An arginine dominated this site: it stood on a helix at the target's surface, and the antibody met it with acids and aromatic rings from its heavy chain. A second arginine, close by on the same helix, faced the light chain. The target was a bacterial RidA family protein, a family best known for clearing reactive enamine and imine intermediates. The binder was an antibody Fv, a heavy-chain and a light-chain variable domain. All the structures and binding outcomes described here were computed, and none was measured.

Target sequence: MAQARQVFDNLRQTLAAAGCSFGDVVKVTLFLTDVSDRSRINSVRQEHFGASRPASTLVEVSALAVPGAKVEVEAIAVMPS

Starting design: VH: QVHLVQSGAEVKKPGASVKVSCKASGYTFTDYDIHWVRQAPGQRLEWMGWILTEYGITRYSQKFQDRVTITRDTSASTAYMELSSLRSEDTAVYYCALDDYGDELGALDIWGQGTMVTVSS VL: DIVMTQSPDSLAVSLGERATINCKSSQNLFSSLLSVNDLAWYQQKPGQPPKLLFYWASNRASGVPDRFSGSGSGTDFTLTISSLQAEDVAVYYCHQDRSLPYTFGGGTKVEIK

Structure prediction before any mutation:
């Protein structure tokens, strides 16, 4: 599976374990090792968030901990009542 | 209709600078990034650099790093490429191009018409 | 820098015959970000900007005729015109955007024999 799709699938699973969906996310942070990948990662992000518009931060980092990783994503969600 | 319209041809002397504009229309300017590519007569295309239009972050080819500056004015939907310390080998057509438009990721789908820059003594 | 090597430099093909253009990269163009090869093909006619034909090696850009096909992976890529038409006379370039600086091949000029 493409790294971009894998990180968002992992996020979906983590959100679901907490009873949340992408619609419950209020903040997302994207970490890239190469910021020129922004437009490519945006297409995958849009597939998952759709019309949702969480606060969004994009950061270029020199490396990620997992060898060969090009992208990582983390999010903050508000649990539905 | 998506368009990139570049400024007109320039004739320059060695040692001068040139600034080429690239005006975008038909889309939200900050949604897509802009690349600059040149082509000397009879030669291959040569990538010079790009700008993330939303953030203003630039990356340049090492060949041009000391002489090229790429900027944008989001209120004018326009990108600029300035090349300094011109030499005769800088004689070329300079193109701007739009990155990742639509579903055509990893490609330069929309190109400006090109700007001929002639450097002669 | 990733060196893009095209062959042949020029190609003369009779109308209706097959034209085959090869592109070899000095490094693997596969990217695990989207699990695609970061290789594009462009057509350029005199006095015109390049026109995108294929992205991700084999994905056809909008409006590109079915007689064009792109194939290959890793370091070896091919553009094929199955039945050459008069309007296909142009220079064809491969291009990588796998790593900076992005680079183009030297071009292949296709002419009618």
């Amino acid at each position: 599976m493409a790294q971009a799709r894998q990180v968002f699938d992992n996020l979906r699973q983590t959100l679901a374990a907490a009873g949340c969906s992408f619609g419950d996310v209020v903040k997302v942070t994207l970490f890239l090792t190469d910021v020129s990948d922004r437009s490519r990662i945006n297409s995958v992000r849009q597939e998952h968030f759709g019309a949702s518009r969480p606060a969004s931060t994009l950061v270029e980092v020199s490396a990620l901990a997992v060898p060969g990783a090009k992208v990582e994503v983390e999010a903050i969600a508000v649990m539905p009542s | 209709q998506v368009h990139l319209v570049q400024s007109g041809a320039e004739v320059k002397k060695p040692g001068a600078s040139v600034k080429v504009s690239c005006k975008a229309s038909g889309y939200t300017f900050t949604d897509y990034d802009i690349h600059w590519v040149r082509q000397a007569p009879g030669q291959r295309l040569e990538w010079m650099g790009w700008i993330l239009t939303e953030y203003g972050i630039t990356r340049y080819s090492q060949k041009f790093q000391d002489r090229v500056t790429i900027t944008r004015d989001t209120s004018a939907s326009t990108a600029y490429m300035e090349l300094s310390s011109l030499r005769s080998e800088d004689t070329a057509v300079y193109y701007c191009a739009l990155d990742d438009y639509g579903d055509e990721l990893g490609a330069l789908d929309i190109w400006g018409q090109g700007t001929m820059v002639t450097v002669s003594s | 820098d990733i060196v893009m090597t095209q062959s042949p430099d020029s190609l003369a093909v009779s109308l209706g015959e097959r034209a085959t253009i090869n592109c070899k990269s000095s490094q693997n163009l596969f990217s695990s970000l989207l699990s695609v090869n970061d290789l594009a093909w462009y057509q350029q006619k005199p006095g015109q900007p390049p026109k995108l034909l294929f992205y991700w090696a084999s994905n056809r850009a909008s409006g590109v005729p079915d007689r064009f096909s792109g194939s290959g992976s890793g370091t070896d890529f091919t553009l094929t015109i199955s039945s050459l038409q008069a309007e296909d006379v142009a220079v064809y370039y491969c291009h990588q955007d796998r790593s900076l600086p992005y680079t183009f091949g030297g071009g292949t000029k296709v002419e009618i024999k």

Residues are numbered sequentially along each chain. The first arginine was target R38, which formed salt bridges with heavy-chain D33 and E54 and lay against heavy-chain L52 and Y55. The second was target R40, which paired with light-chain D97. Heavy-chain R59 reached target E60, while light-chain S32 and L33 ran alongside target Q3 and A4 through backbone H-bonds. Light-chain R98 was less comfortable, with its positive charge close to that of target K70. This starting design was the first current lead, and each mutant was compared with whichever design held that place at the time.

The first mutant carried the heavy-chain edit R59L, in CDR-H2. It ranked level with the current lead, which stayed unchanged. R59 had formed a salt bridge with target E60; L59 gave that up and rested against target V35 and S36 instead. Heavy-chain Y101 also gained contact with target S39. The likely reading is that new nonpolar contact made up for the lost charge pair.

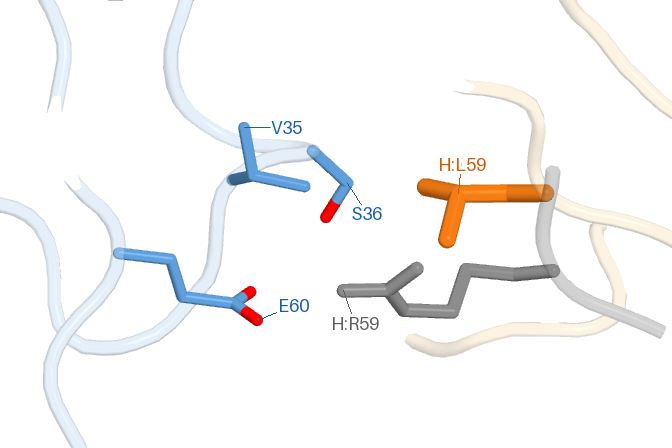
Heavy-chain R59L near target V35, S36 and E60, with the old side chain in gray, the new one in orange and the target's residues in blue. Only one of the repeated predictions is pictured each time, with dashes for its possible hydrogen bonds; the description keeps to bonds found in a majority of the models.

Next came a double mutant in CDR-L1, light-chain S32Y/L34I. It was predicted to bind worse than the current lead and was set aside. In the lead, S32 H-bonded with target Q3 through both backbone and side chain, and L34 lay against target R40. Neither new side chain could be placed with confidence, so the contacts did not explain the drop, and the pair alone could not show which edit was responsible.

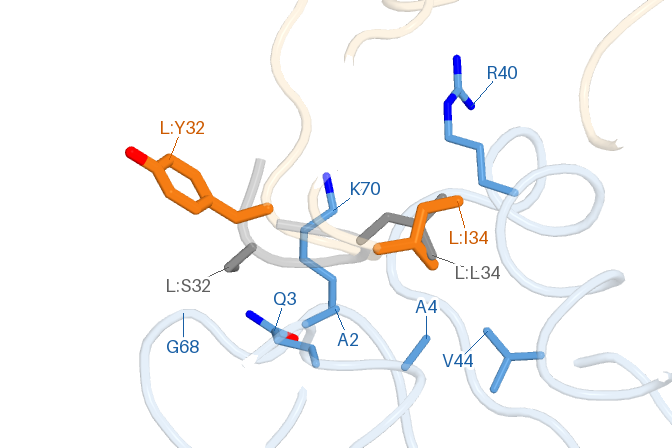
Light-chain S32Y and L34I, with target residues including Q3, A4, R40 and K70.

The light-chain edit S32Y was then made by itself. The calculation neither favored nor disfavored it, and the current lead stood. Y32 kept the backbone pairing with target Q3 but lost the serine's other contacts there, while heavy-chain I57 gained contact with target V35. The shared backbone pairing may be what mattered most at this position. The result also suggested that the double mutant's trouble came from L34I, or from the two edits acting together.

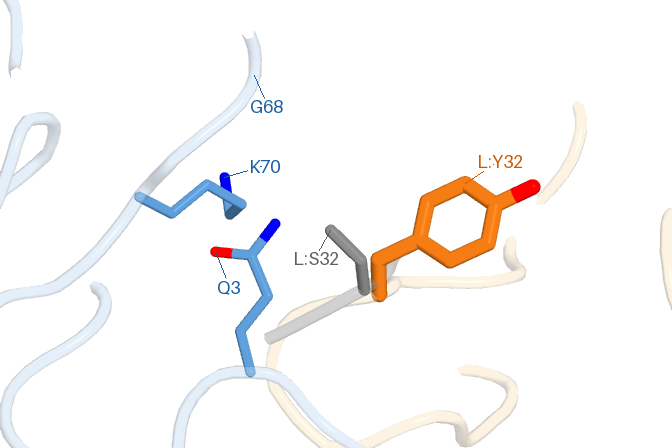
Light-chain S32Y beside target Q3, G68 and K70.

Another double mutant changed the same two positions, this time to light-chain S32L/L34A. It ranked lower than the current lead, so neither edit was kept. The lead's S32 contacts with target Q3 and L34 contact with target R40 were again the ones at stake, and again the new side chains had no reliable placement. Alanine is much smaller than leucine and could have covered less of target R40, but S32L changed at the same time and the loss could not be assigned.

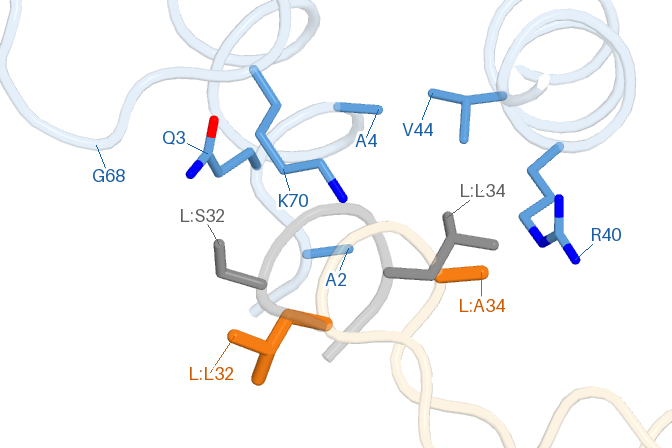
Light-chain S32L and L34A, with target residues including Q3, A4, R40 and K70.

Light-chain R98N, in CDR-L3, was a single edit. By the score it was superior to the current lead, and it was carried forward. R98 had held a positive charge near target K70, also positive. N98 is neutral and made no lasting contact of its own in this model, so the gain probably came from removing a repulsion.

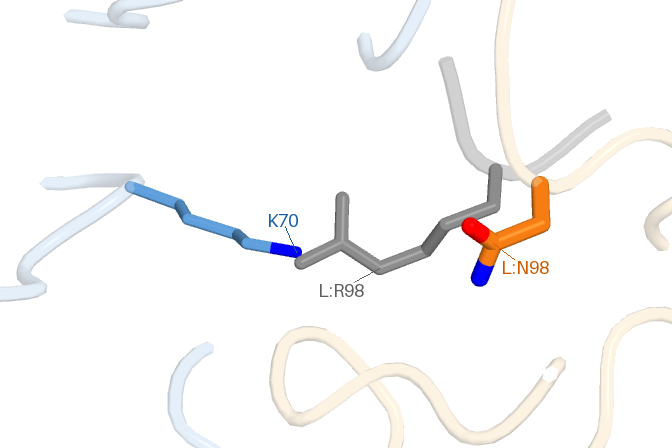
Light-chain R98N near target K70.

With N98 in place, the light-chain pair L33I/Y102F was tried, one edit in CDR-L1 and one in CDR-L3. This mutant was predicted to bind far better, and both edits joined the current lead. I33 kept everything L33 had done: the backbone pairing with target Q3 and A4, and the packing against target D37, R40, I41, K70 and V71. F102 exchanged the tyrosine's H-bond to target R40 for contact with target S36. On the heavy chain, D31 gained a salt bridge with target R53 and backbone H-bonds to target N42 and Q46, while W50 lost its contact with target S36 and D100 its H-bond to S39. The new charge pair at D31 may have helped, but the edits were never separated, so neither could be credited alone.

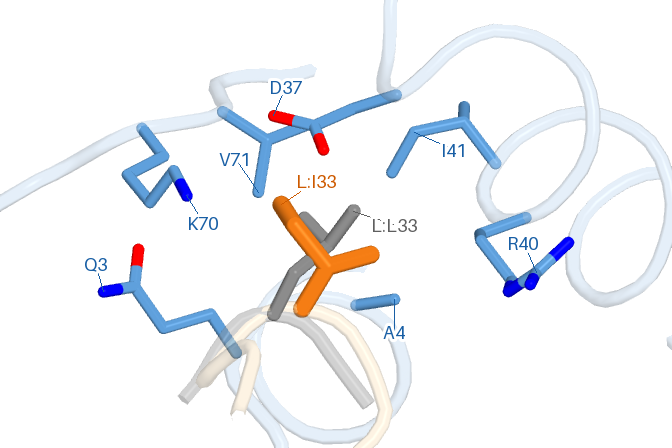
Light-chain L33I among target Q3, A4, D37, R40, I41, K70 and V71.

The following mutant joined heavy-chain E104K, in CDR-H3, to light-chain D38E, in CDR-L1. The calculation strongly disfavored it, and the current lead was retained. E104 had made no lasting contact with the target, whereas D38 formed a salt bridge with target R40 and packed against it. Neither replacement was placed with confidence. Glutamate carries the same charge as aspartate, so charge alone did not account for a loss at D38, and the pair left open which edit was at fault.

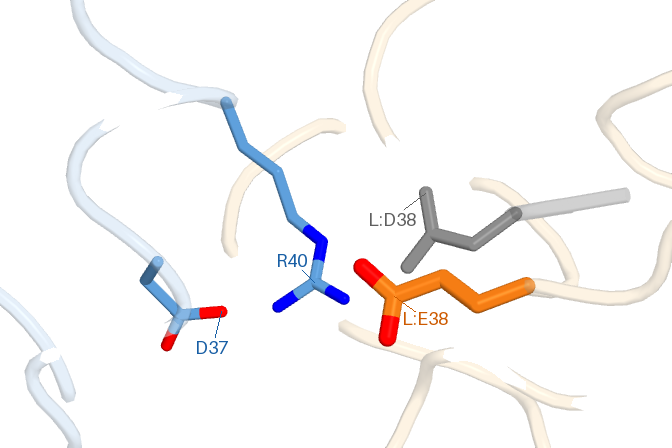
Light-chain D38E beside target D37 and R40.

Heavy-chain Y55H, in CDR-H2, was combined with light-chain F102M, in CDR-L3. The mutant was far inferior by the score, and neither edit was kept. Y55 had covered target R38, S56, T57 and L58 and H-bonded to S56; H55 held none of this. F102 had rested on target S36, and M102 did not. Heavy-chain D31 also lost its backbone H-bonds to target N42 and Q46, and W50 moved from target R38 to V35 and S36. Losing the contacts of two large aromatic side chains plausibly explains the fall, though the share of each is unknown.

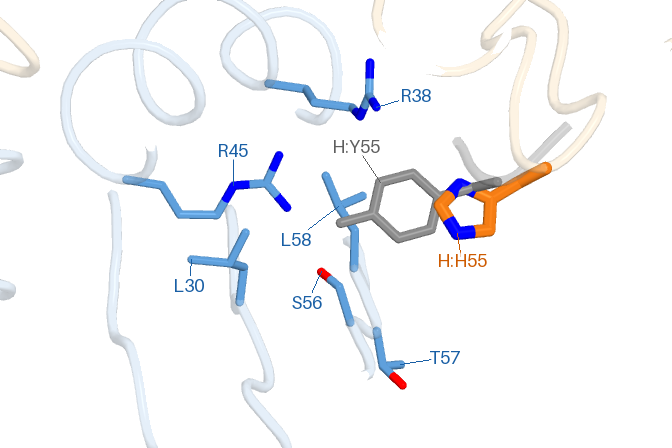
Heavy-chain Y55H, with target residues including R38, S56, T57 and L58.

Another cross-chain pair followed, heavy-chain T28I in CDR-H1 with light-chain V36T in CDR-L1. It ranked higher than the current lead, and both edits were carried forward. Neither original residue had touched the target steadily. I28 now grazed target R53 and T36 grazed target R40, while light-chain S35 lost its contact with target A2. Changes this slight did not explain the gain, nor did they show which edit brought it.

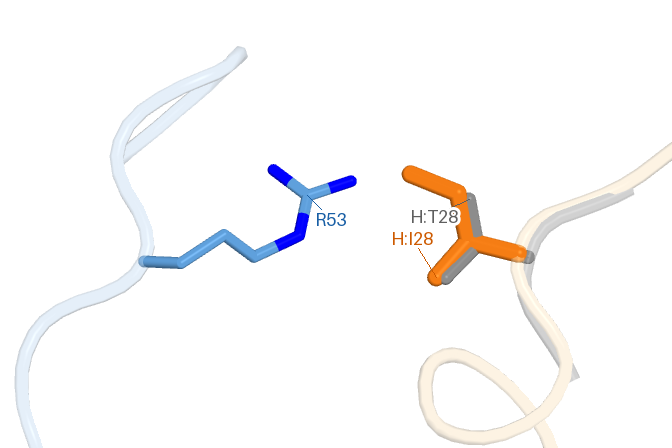
Heavy-chain T28I near target R53.

On that new lead, light-chain D38E was paired with light-chain N98R. The mutant was predicted to bind far worse and was dropped. D38 had its salt bridge with target R40, and N98 by now offered that arginine a backbone H-bond. Neither new side chain was reliably placed. N98R put back a positive charge in a region holding target R40 and K70, which could have been unfavorable, but D38E came with it.

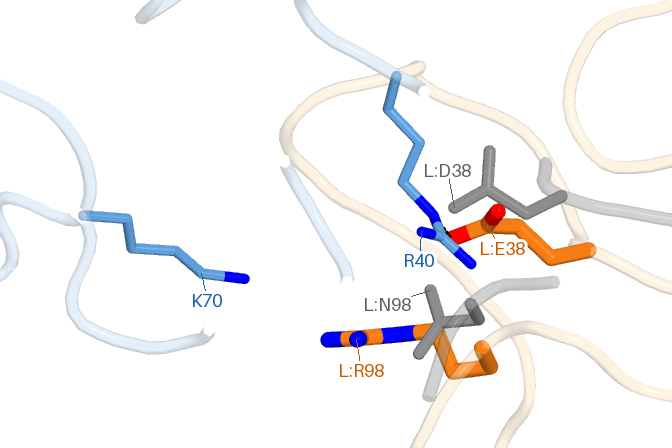
Light-chain D38E and N98R near target R40 and K70.

Light-chain F30Y, in CDR-L1, was a single edit. It ranked on a par with the current lead, which did not change. Neither the phenylalanine nor the tyrosine held a steady contact with the target, so a flat result was unsurprising.

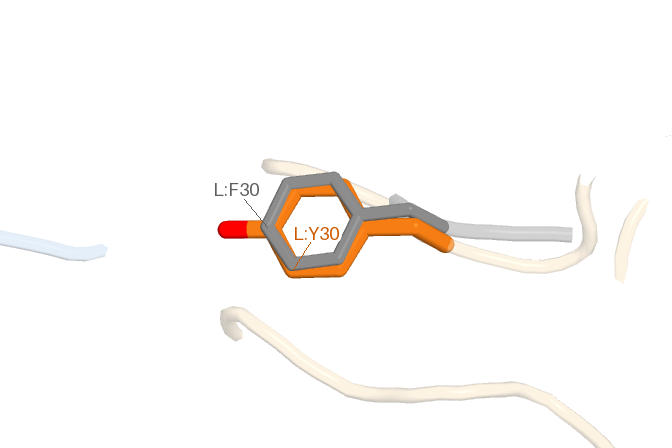
Light-chain F30Y, with no target residue close enough to be drawn.

Light-chain D38E was then tested by itself. The calculation disfavored it heavily, and the aspartate stayed. E38 kept the salt bridge with target R40 and the packing against it. The edit lengthened the side chain without changing its charge, and the listed contacts did not show why the prediction fell so far.

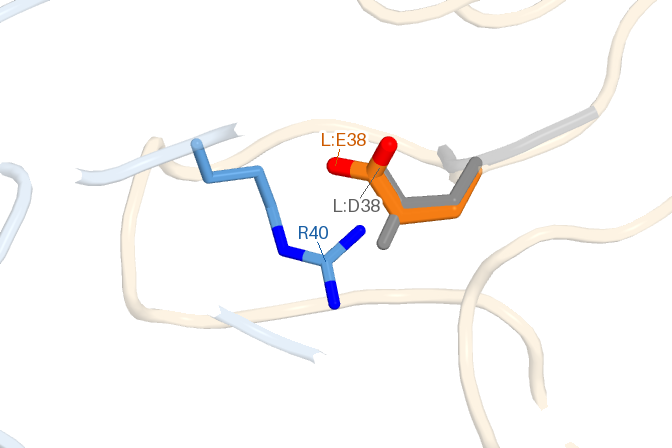
Light-chain D38E beside target R40.

Heavy-chain D100T, in CDR-H3, was next combined with light-chain D38E. This mutant ranked far lower than the current lead and was not adopted. D100 had no steady target contact in the lead, while D38 had its salt bridge with target R40; neither replacement was confidently placed. Since D38E alone had brought a large loss, the result said little about D100T.

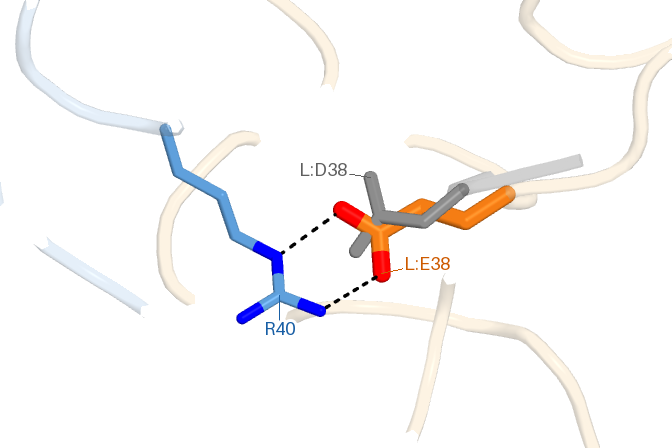
Light-chain D38E beside target R40, as modelled with heavy-chain D100T.

Light-chain F30Y and D38E were also joined in one mutant. By the score it was far inferior, and the current lead held. E38 again kept its contacts with target R40, and Y30 again touched nothing steadily. Elsewhere, heavy-chain W50 and Y55 came away from target R38 and Y55 from S56, while W50 gained S36 and light-chain S35 gained A2. F30Y alone had been neutral, so the loss most likely followed D38E.

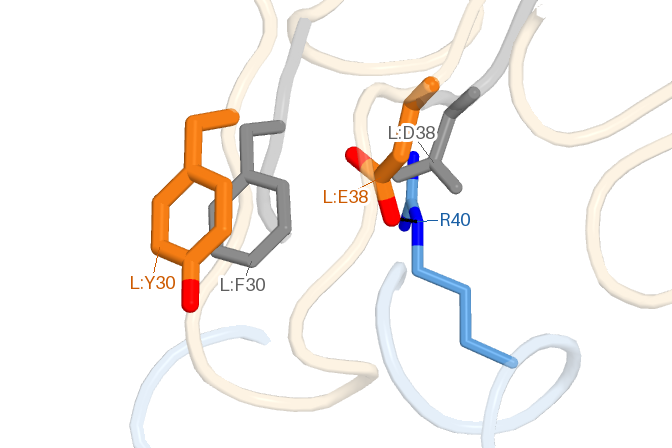
Light-chain D38E and F30Y, with target R40.

Light-chain N37I was paired with the same neighboring edit, D38E. This time the mutant came out even with the current lead, and it was not carried forward. E38 made the same contacts with target R40 as before, and neither N37 nor I37 steadily touched the target. N37I seemed to offset the cost of D38E, but the contacts gave no reason, and N37I was never tried alone.

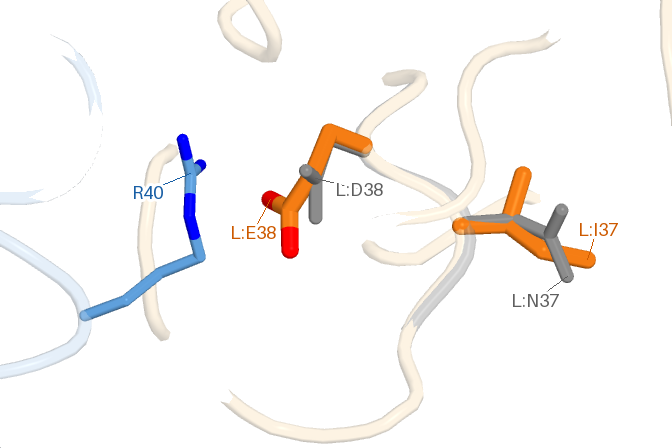
Light-chain D38E and N37I beside target R40.

The best design overall was therefore the one that had gained heavy-chain T28I and light-chain V36T, on top of light-chain R98N, L33I and Y102F. It was predicted to bind far better than the starting design.

Final design: VH: QVHLVQSGAEVKKPGASVKVSCKASGYIFTDYDIHWVRQAPGQRLEWMGWILTEYGITRYSQKFQDRVTITRDTSASTAYMELSSLRSEDTAVYYCALDDYGDELGALDIWGQGTMVTVSS VL: DIVMTQSPDSLAVSLGERATINCKSSQNLFSSILSTNDLAWYQQKPGQPPKLLFYWASNRASGVPDRFSGSGSGTDFTLTISSLQAEDVAVYYCHQDNSLPFTFGGGTKVEIK

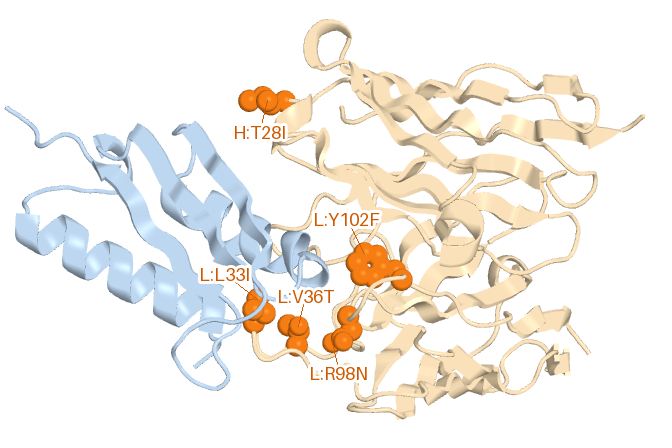
The whole final complex, with the target in pale blue, the binder in pale orange and the side chains that differ from the start as orange spheres.

Taken together, the predictions favored a binder that answered this target's arginines with acids. Heavy-chain D33 and E54 served target R38, with E54 also reaching R45; heavy-chain D31 served R53; light-chain D38 and D97 served R40. At light-chain 38 the acid's identity seemed to matter as well as its charge: aspartate was the safer choice, and glutamate held level only beside N37I.

The predictions also favored large aromatic side chains at heavy-chain 55, over target R38 and the S56 to L58 strand, and at light-chain 102, against S36, although replacements there were tested only together. Light-chain 33 suited a branched nonpolar residue that preserved the backbone pairing with target Q3 and A4. Leucine remained the better-supported choice at light-chain 34, with the caveat that its replacements always came with a change at 32. Position 32 itself tolerated tyrosine, and heavy-chain 59 accepted either arginine or leucine.

The clearest thing to avoid was a positive charge at light-chain 98, near target K70, where neutral asparagine was favored.